# Fitting a nanobody to the antitoxin RelB

A binding site that mixes oily side chains with charged ones poses a double problem: a binder must cover the first without burying the second unpaired. On the addiction module antitoxin RelB from the Microgenomates group, leucines and phenylalanines lie among glutamates and lysines, across helices, strands and loops. The binder is a nanobody, numbered sequentially along its chain rather than by an antibody scheme.

Target sequence: MATKILFHREVEKDLKKLPKNIRERFFKRVKSIGQNPLSGIPLKGEFEGSRKVRLGDYRIVYQFSAKKKLALVYRIESRQGVYKK

Starting nanobody: QVQLQESGGGLVQAGSSLRLACAATGSLFNVGFVGWYRQAPGKQRGMVAIIFFGGTTYYADSVKGRFTISRDNAKNTVYLQMNSLKPEDTATYYCHAARYRFRGGTFDPDDYWGQGTQVTVSS

All structures and binding changes here come from a model's prediction of each variant's interface, and none is measured. Each candidate is compared with the template, the best design so far. Mutated residues always belong to the nanobody, and the partners they touch belong to RelB.

## Gly105 to Ile, Phe107 to Trp, Pro109 to Trp

In CDR3, Gly105 forms a backbone hydrogen bond with Glu48, Phe107 lies against His8, Phe47, Leu72 and Tyr74, and Pro109 touches Leu6 and Lys68. Predicted affinity falls sharply, and the model finds no reliable pose. The added bulk may overcrowd the loop.

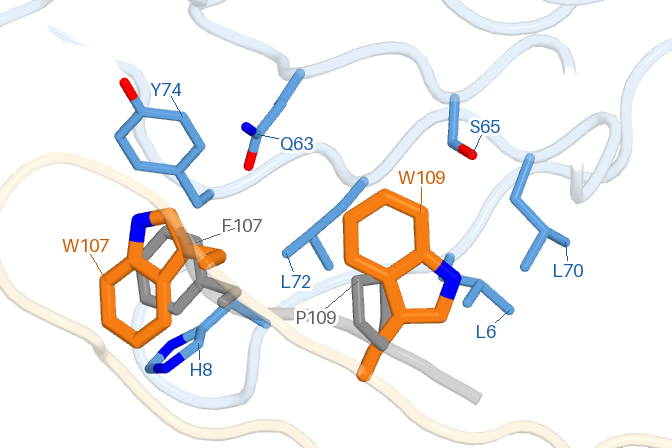
Phe107 to Trp and Pro109 to Trp near Leu6, His8 and Leu72, with old side chains gray, new ones orange and target residues blue. Each close-up shows one of several predicted models, with close polar atoms joined by dashes; the discussion ignores those that don't recur across predictions.

## Tyr58 to Leu, Thr106 to Phe

Tyr58 in CDR2 rests on Phe27, and Thr106 hydrogen-bonds to Gln63. The candidate comes out ahead in the prediction and becomes the template. Leu58 reaches both Phe26 and Phe27, Phe106 packs against Glu48 and Gln63, and the nanobody's Met47 and Ala60 join the interface. Broader nonpolar coverage probably outweighs the lost hydrogen bond.

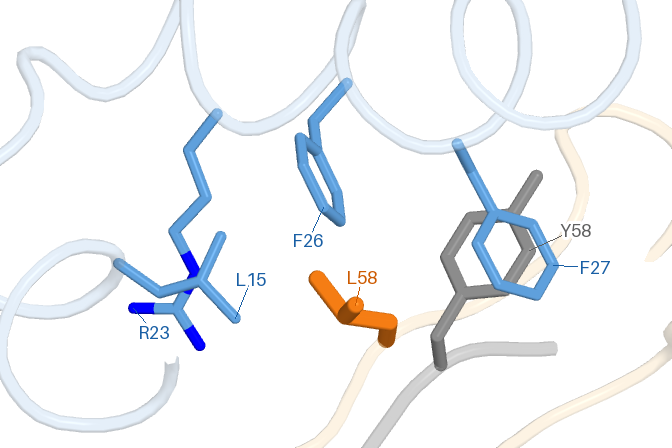
Tyr58 to Leu beside Leu15, Arg23, Phe26 and Phe27.

## Phe33 to Tyr, Thr56 to Val, Pro109 to Ala

Phe33 in CDR1 covers Leu6 and Phe7, Thr56 hydrogen-bonds to Glu12, and Pro109 now contacts Leu6 and Leu70. Predicted affinity rises, and these mutations are carried forward. Tyr33 keeps Phe7, while Ala109 only grazes its neighbours. Val56 retains the backbone bond to Glu12 and adds Leu15 and Lys16. Exchanging a hydroxyl for a methyl plausibly suits this helix face, although its share of the gain is not isolated.

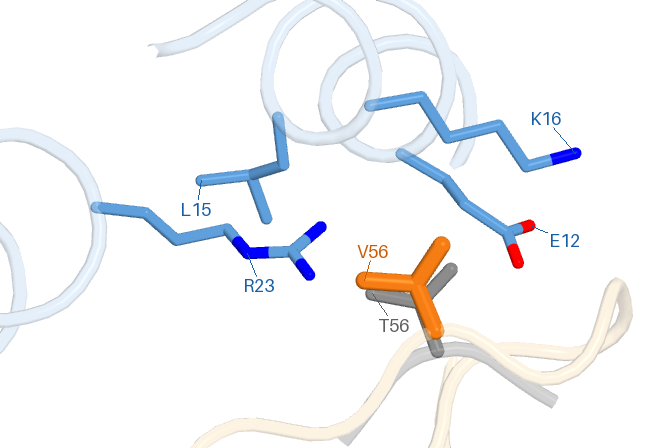
Thr56 to Val beside Glu12, Leu15 and Lys16.

## Gly32 to Asn, Phe52 to Leu, Phe107 to Pro

Gly32 brushes Arg9, Phe52 spans Phe7, Glu12 and Leu15, and Phe107 fills its site around Leu72 while bonding to Gln63. The candidate finishes far behind in the prediction. Asn32 gains a bond to the Phe7 backbone, but Leu52 loses Leu15 and Pro107 keeps only Leu72. Removing both aromatic rings likely leaves too much surface uncovered.

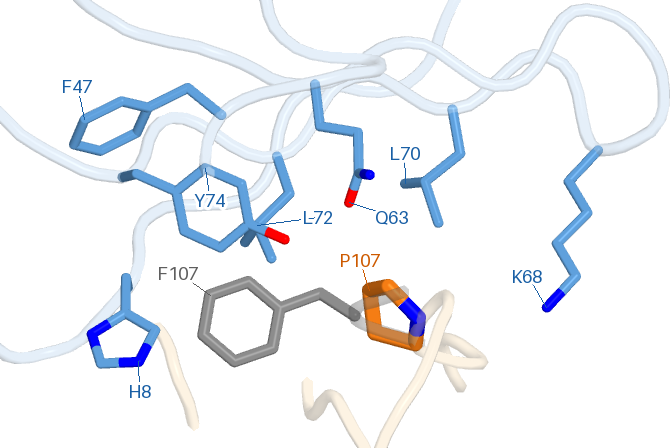
Phe107 to Pro among His8, Phe47, Leu72 and Tyr74.

## Gly54 to Asn, Phe107 to Ile, Asp108 to Asn

The Gly54 backbone bonds to Glu12, Phe107 sits against Leu72 and nearby rings, and Asp108 forms a salt bridge with Lys68. Predicted affinity drops steeply, with no dependable pose. Losing the ring, the charge or the glycine's flexibility could each contribute.

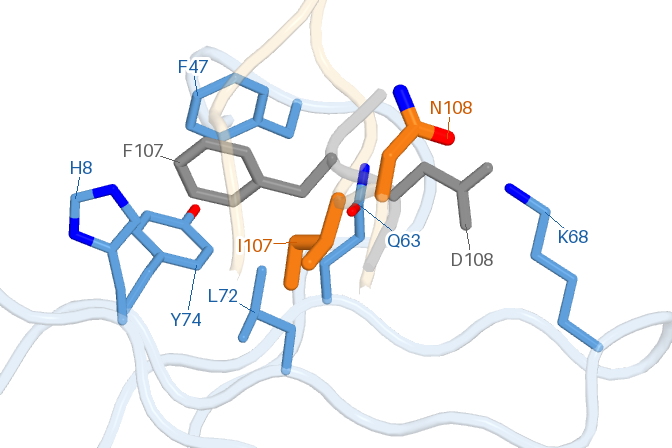
Phe107 to Ile and Asp108 to Asn near Phe47, Lys68 and Leu72, with the variant laid onto the earlier design's pose.

## Phe52 to Leu, Leu58 to Asn

Both original residues touch Leu15, with Phe52 also on Phe7 and Glu12, and Leu58 on Arg23 and Phe26. This pair comes out behind in the prediction. The pose shifts, neither replacement reaches Leu15, and Asn58 touches only Phe27. New CDR2 backbone bonds apparently cannot repay the lost nonpolar packing.

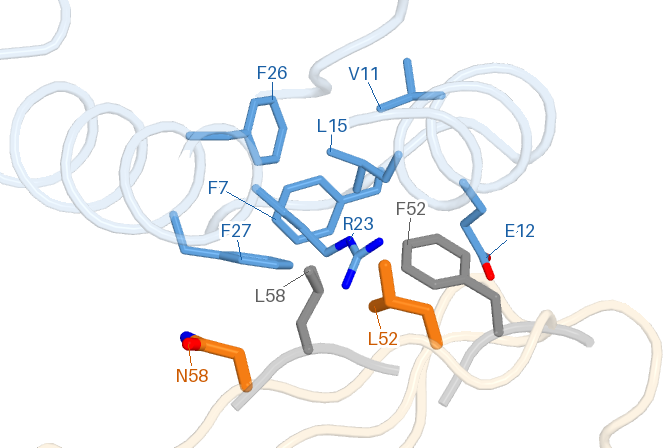
Phe52 to Leu and Leu58 to Asn around Phe7, Leu15, Phe26 and Phe27.

## Leu58 to Asp, Tyr100 to Ile

Leu58 lies against Leu15, Arg23 and Phe26, while Tyr100 bonds to the Phe7 backbone and packs against Phe7, His8 and Leu72. Predicted affinity falls a long way, and no convincing pose emerges. Aspartate would bring charge to a largely oily patch, and isoleucine lacks tyrosine's hydroxyl, so either could be responsible.

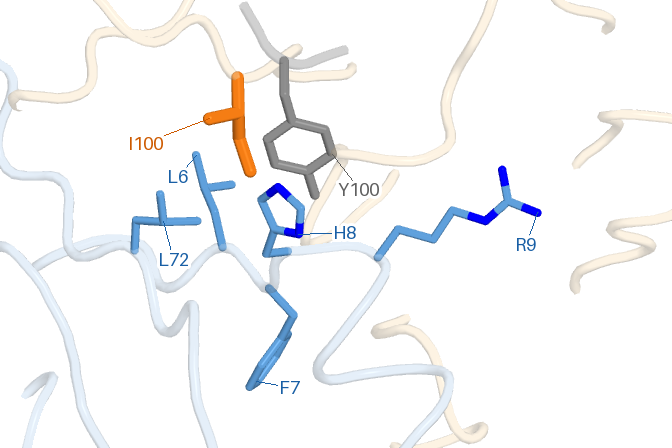
Tyr100 to Ile near Phe7, His8 and Leu72.

## Tyr33 to Phe, Gly105 to Phe

Tyr33 rests on Phe7, and Gly105 skims Glu46, Phe47, Glu48 and Gln63. The prediction puts this candidate behind. Phe33 regains Leu6 and Phe105 meets Phe47, but the nanobody's Phe106 and Phe107 lose contacts with Gln63. A large side chain at 105 may displace its neighbours, though the missing hydroxyl at 33 could also matter.

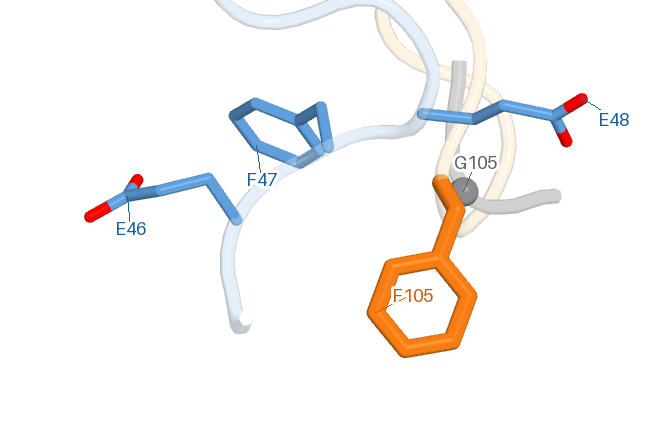
Gly105 to Phe beside Glu46, Phe47 and Glu48.

## Leu58 to Phe, Tyr59 to His, Asp111 to Ala

Leu58 contacts Leu15, Arg23 and Phe26, Tyr59 grazes Phe27, and Asp111 pairs with Lys4. Predicted affinity is essentially unchanged, and the template stays. Phe58 touches only Phe27, His59 finds no stable partner, and the salt bridge disappears. That bridge seems dispensable, unless a new backbone bond from Ala109 to Lys68 compensates.

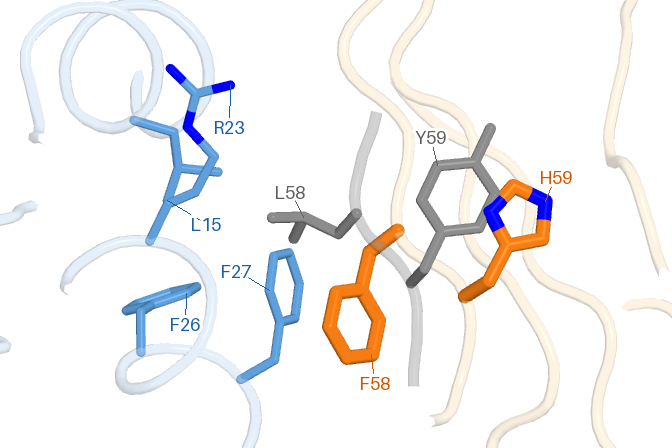
Leu58 to Phe and Tyr59 to His near Leu15, Phe26 and Phe27.

## Phe29 to Ser, Phe53 to Asp

Phe29 and Phe53 make only glancing contact, with Arg9 and Glu12 respectively. Predicted affinity rises, making this the new template. The replacements remain just as peripheral, but Tyr33 gains a bond to the Phe7 backbone, and the Phe107 backbone gains one to Lys68. The benefit may be indirect, since the mutated residues' own contacts do not explain it.

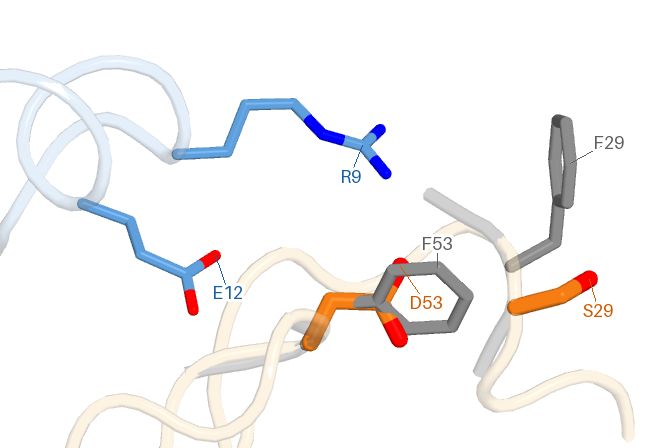
Phe29 to Ser and Phe53 to Asp near Arg9 and Glu12.

## Phe52 to Leu, Leu58 to Asn, with Ser29 and Asp53 present

In this template, Phe52 covers Phe7, Glu12 and Leu15, and Leu58 covers Leu15, Phe26 and Phe27. The candidate lands far behind in the prediction. Both positions again let go of Leu15, and Tyr33 loses Phe7. The repeated loss suggests that this hydrophobic patch needs covering in either background.

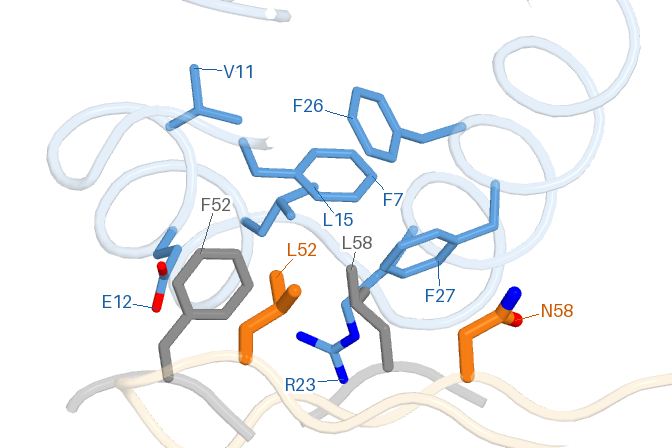
Phe52 to Leu and Leu58 to Asn facing Phe7, Glu12, Leu15 and Phe27.

## Gly32 to Asn, Phe52 to Leu

Gly32 lies at the edge of Arg9, and Phe52 bridges Phe7, Glu12 and Leu15. Predicted affinity falls heavily. Asn32 adds little, Leu52 and Val56 both lose Leu15, and Tyr33 moves its hydrogen bond from Phe7 to Ile5. Leucine is probably too short for position 52, although it is never tested alone.

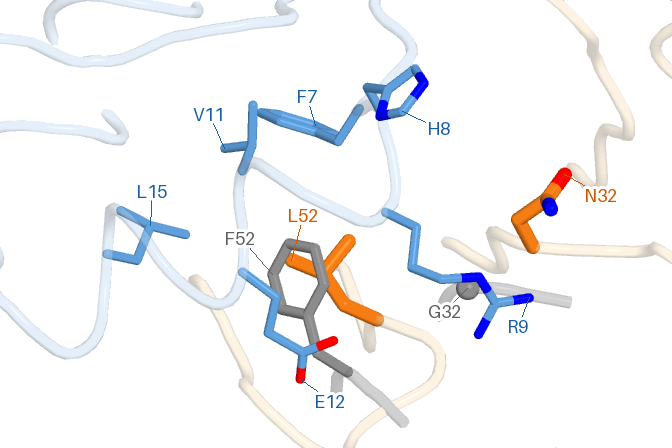
Gly32 to Asn and Phe52 to Leu near Phe7, Arg9, Glu12 and Leu15.

## Tyr33 to Leu, Phe106 to Leu

Tyr33 both packs on Phe7 and bonds to its backbone, while Phe106 leans on Glu48. The result is a large fall in predicted affinity. Leu33 still touches Phe7 but has no hydroxyl to offer, and Leu106 scarcely reaches Glu48 or Gln63. Hydrophobicity alone appears insufficient at one or both positions.

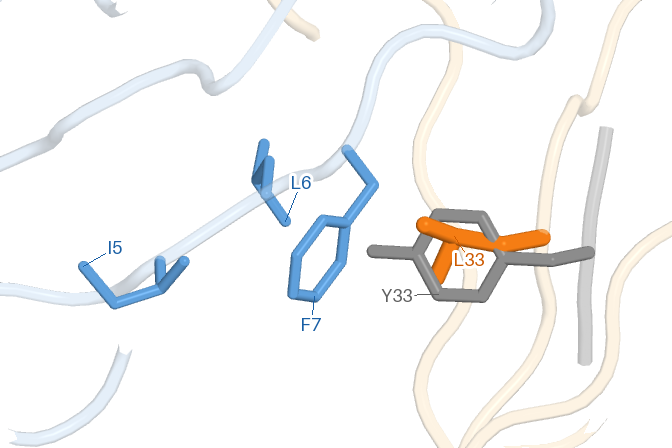
Tyr33 to Leu beside Ile5, Leu6 and Phe7.

## Gly55 to Thr, Leu58 to Tyr, Phe102 to Trp

The Gly55 backbone bonds to Glu12, Leu58 covers Leu15, Phe26 and Phe27, and Phe102 touches Phe47. The prediction places this candidate far behind. Trp102 spreads across His8, Phe47, Leu72 and Tyr74, but Thr55 loses the Glu12 bond and Tyr58 keeps only Phe27. Disruption of CDR2 probably outweighs the extra CDR3 contact.

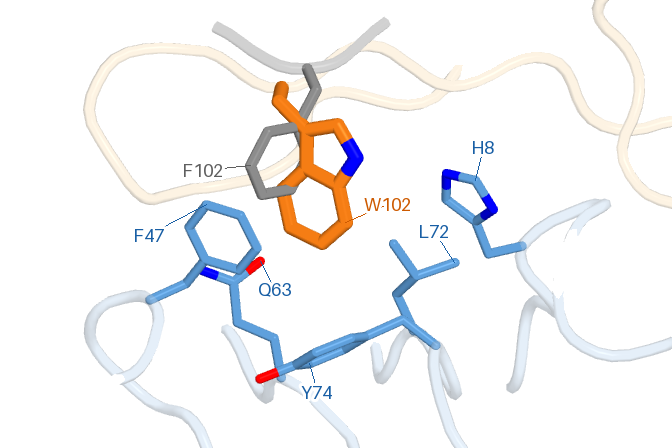
Phe102 to Trp among His8, Phe47, Leu72 and Tyr74.

## Phe102 to Ile, Gly105 to Leu

Phe102 rests on Phe47, and the Gly105 backbone now bonds to Gln63. Predicted affinity falls. Ile102 moves to Leu72, Leu105 takes over Glu48 from Phe106, and positions 105 and 107 both lose their bonds to Gln63. Bulk at 105 again seems to disturb the loop.

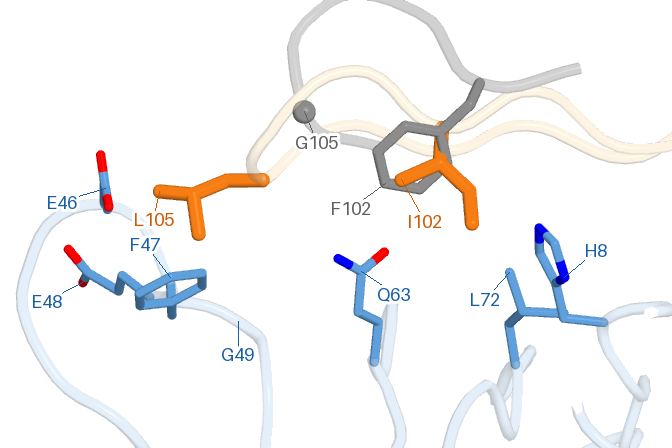
Phe102 to Ile and Gly105 to Leu near Phe47, Glu48, Gln63 and Leu72.

## Asp53 to Gly, Tyr59 to Leu, Phe102 to Pro

Asp53 brushes Glu12, Tyr59 brushes Phe27, and Phe102 contacts Phe47. The candidate comes out about level in the prediction and is not kept. All the replacements touch RelB only lightly, and Phe107 sheds some contacts while Tyr100 gains Arg9. Neither the charge at 53 nor the ring at 102 appears essential.

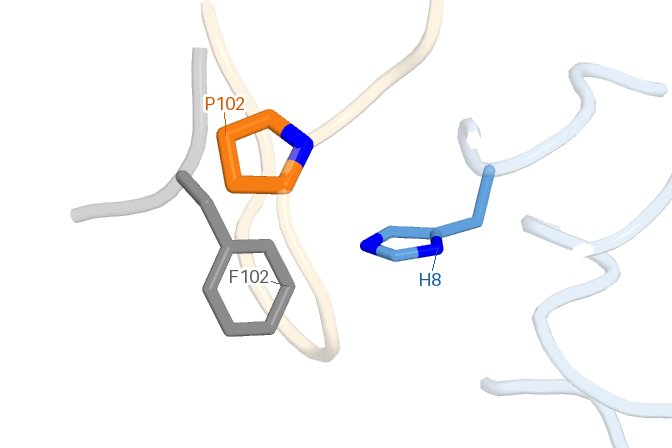
Phe102 to Pro near His8, with the old binder laid onto the new pose.

## The final design and what RelB wants

The best design carries Phe29 to Ser, Phe33 to Tyr, Phe53 to Asp, Thr56 to Val, Tyr58 to Leu, Thr106 to Phe and Pro109 to Ala. It comes out far ahead of the start in the prediction, and its modelled interface is moderately confident.

Final nanobody: QVQLQESGGGLVQAGSSLRLACAATGSLSNVGYVGWYRQAPGKQRGMVAIIFDGGVTLYADSVKGRFTISRDNAKNTVYLQMNSLKPEDTATYYCHAARYRFRGGFFDADDYWGQGTQVTVSS

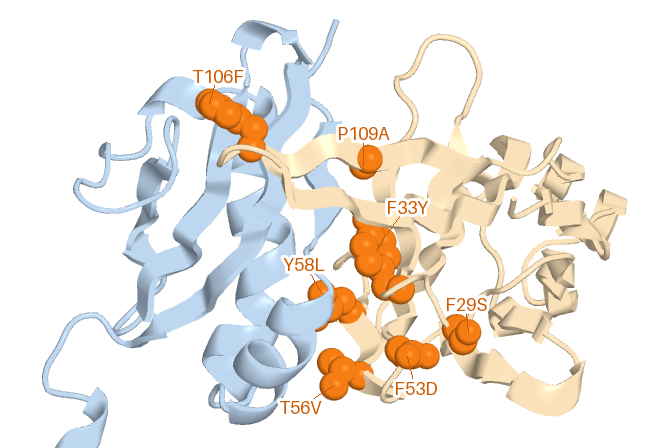
The whole final complex, with the target pale blue, the binder pale orange and side chains that differ from the start as orange spheres.

Because the mutations come in groups, preferences at single positions remain inferences. The predictions favor nonpolar coverage of RelB's Phe7, Leu15, Phe26 and Phe27, supplied by the nanobody's Met47, Ile50, Phe52, Val56 and Leu58. They favor tyrosines at 33 and 100, which combine packing with bonds to the Phe7 backbone, and glycines at 54 and 55, whose backbones engage Glu12. In CDR3, they favor Gly105 followed by phenylalanines at 106 and 107, against Glu48, Gln63 and Leu72.

Positions 53, 59, 102 and 111 look more tolerant, and 29 accepts a small polar residue. The changes to avoid, on these predictions, are leucine at 52, asparagine or aspartate at 58, bulk at 105, and the loss of the rings at 33, 100 and 107.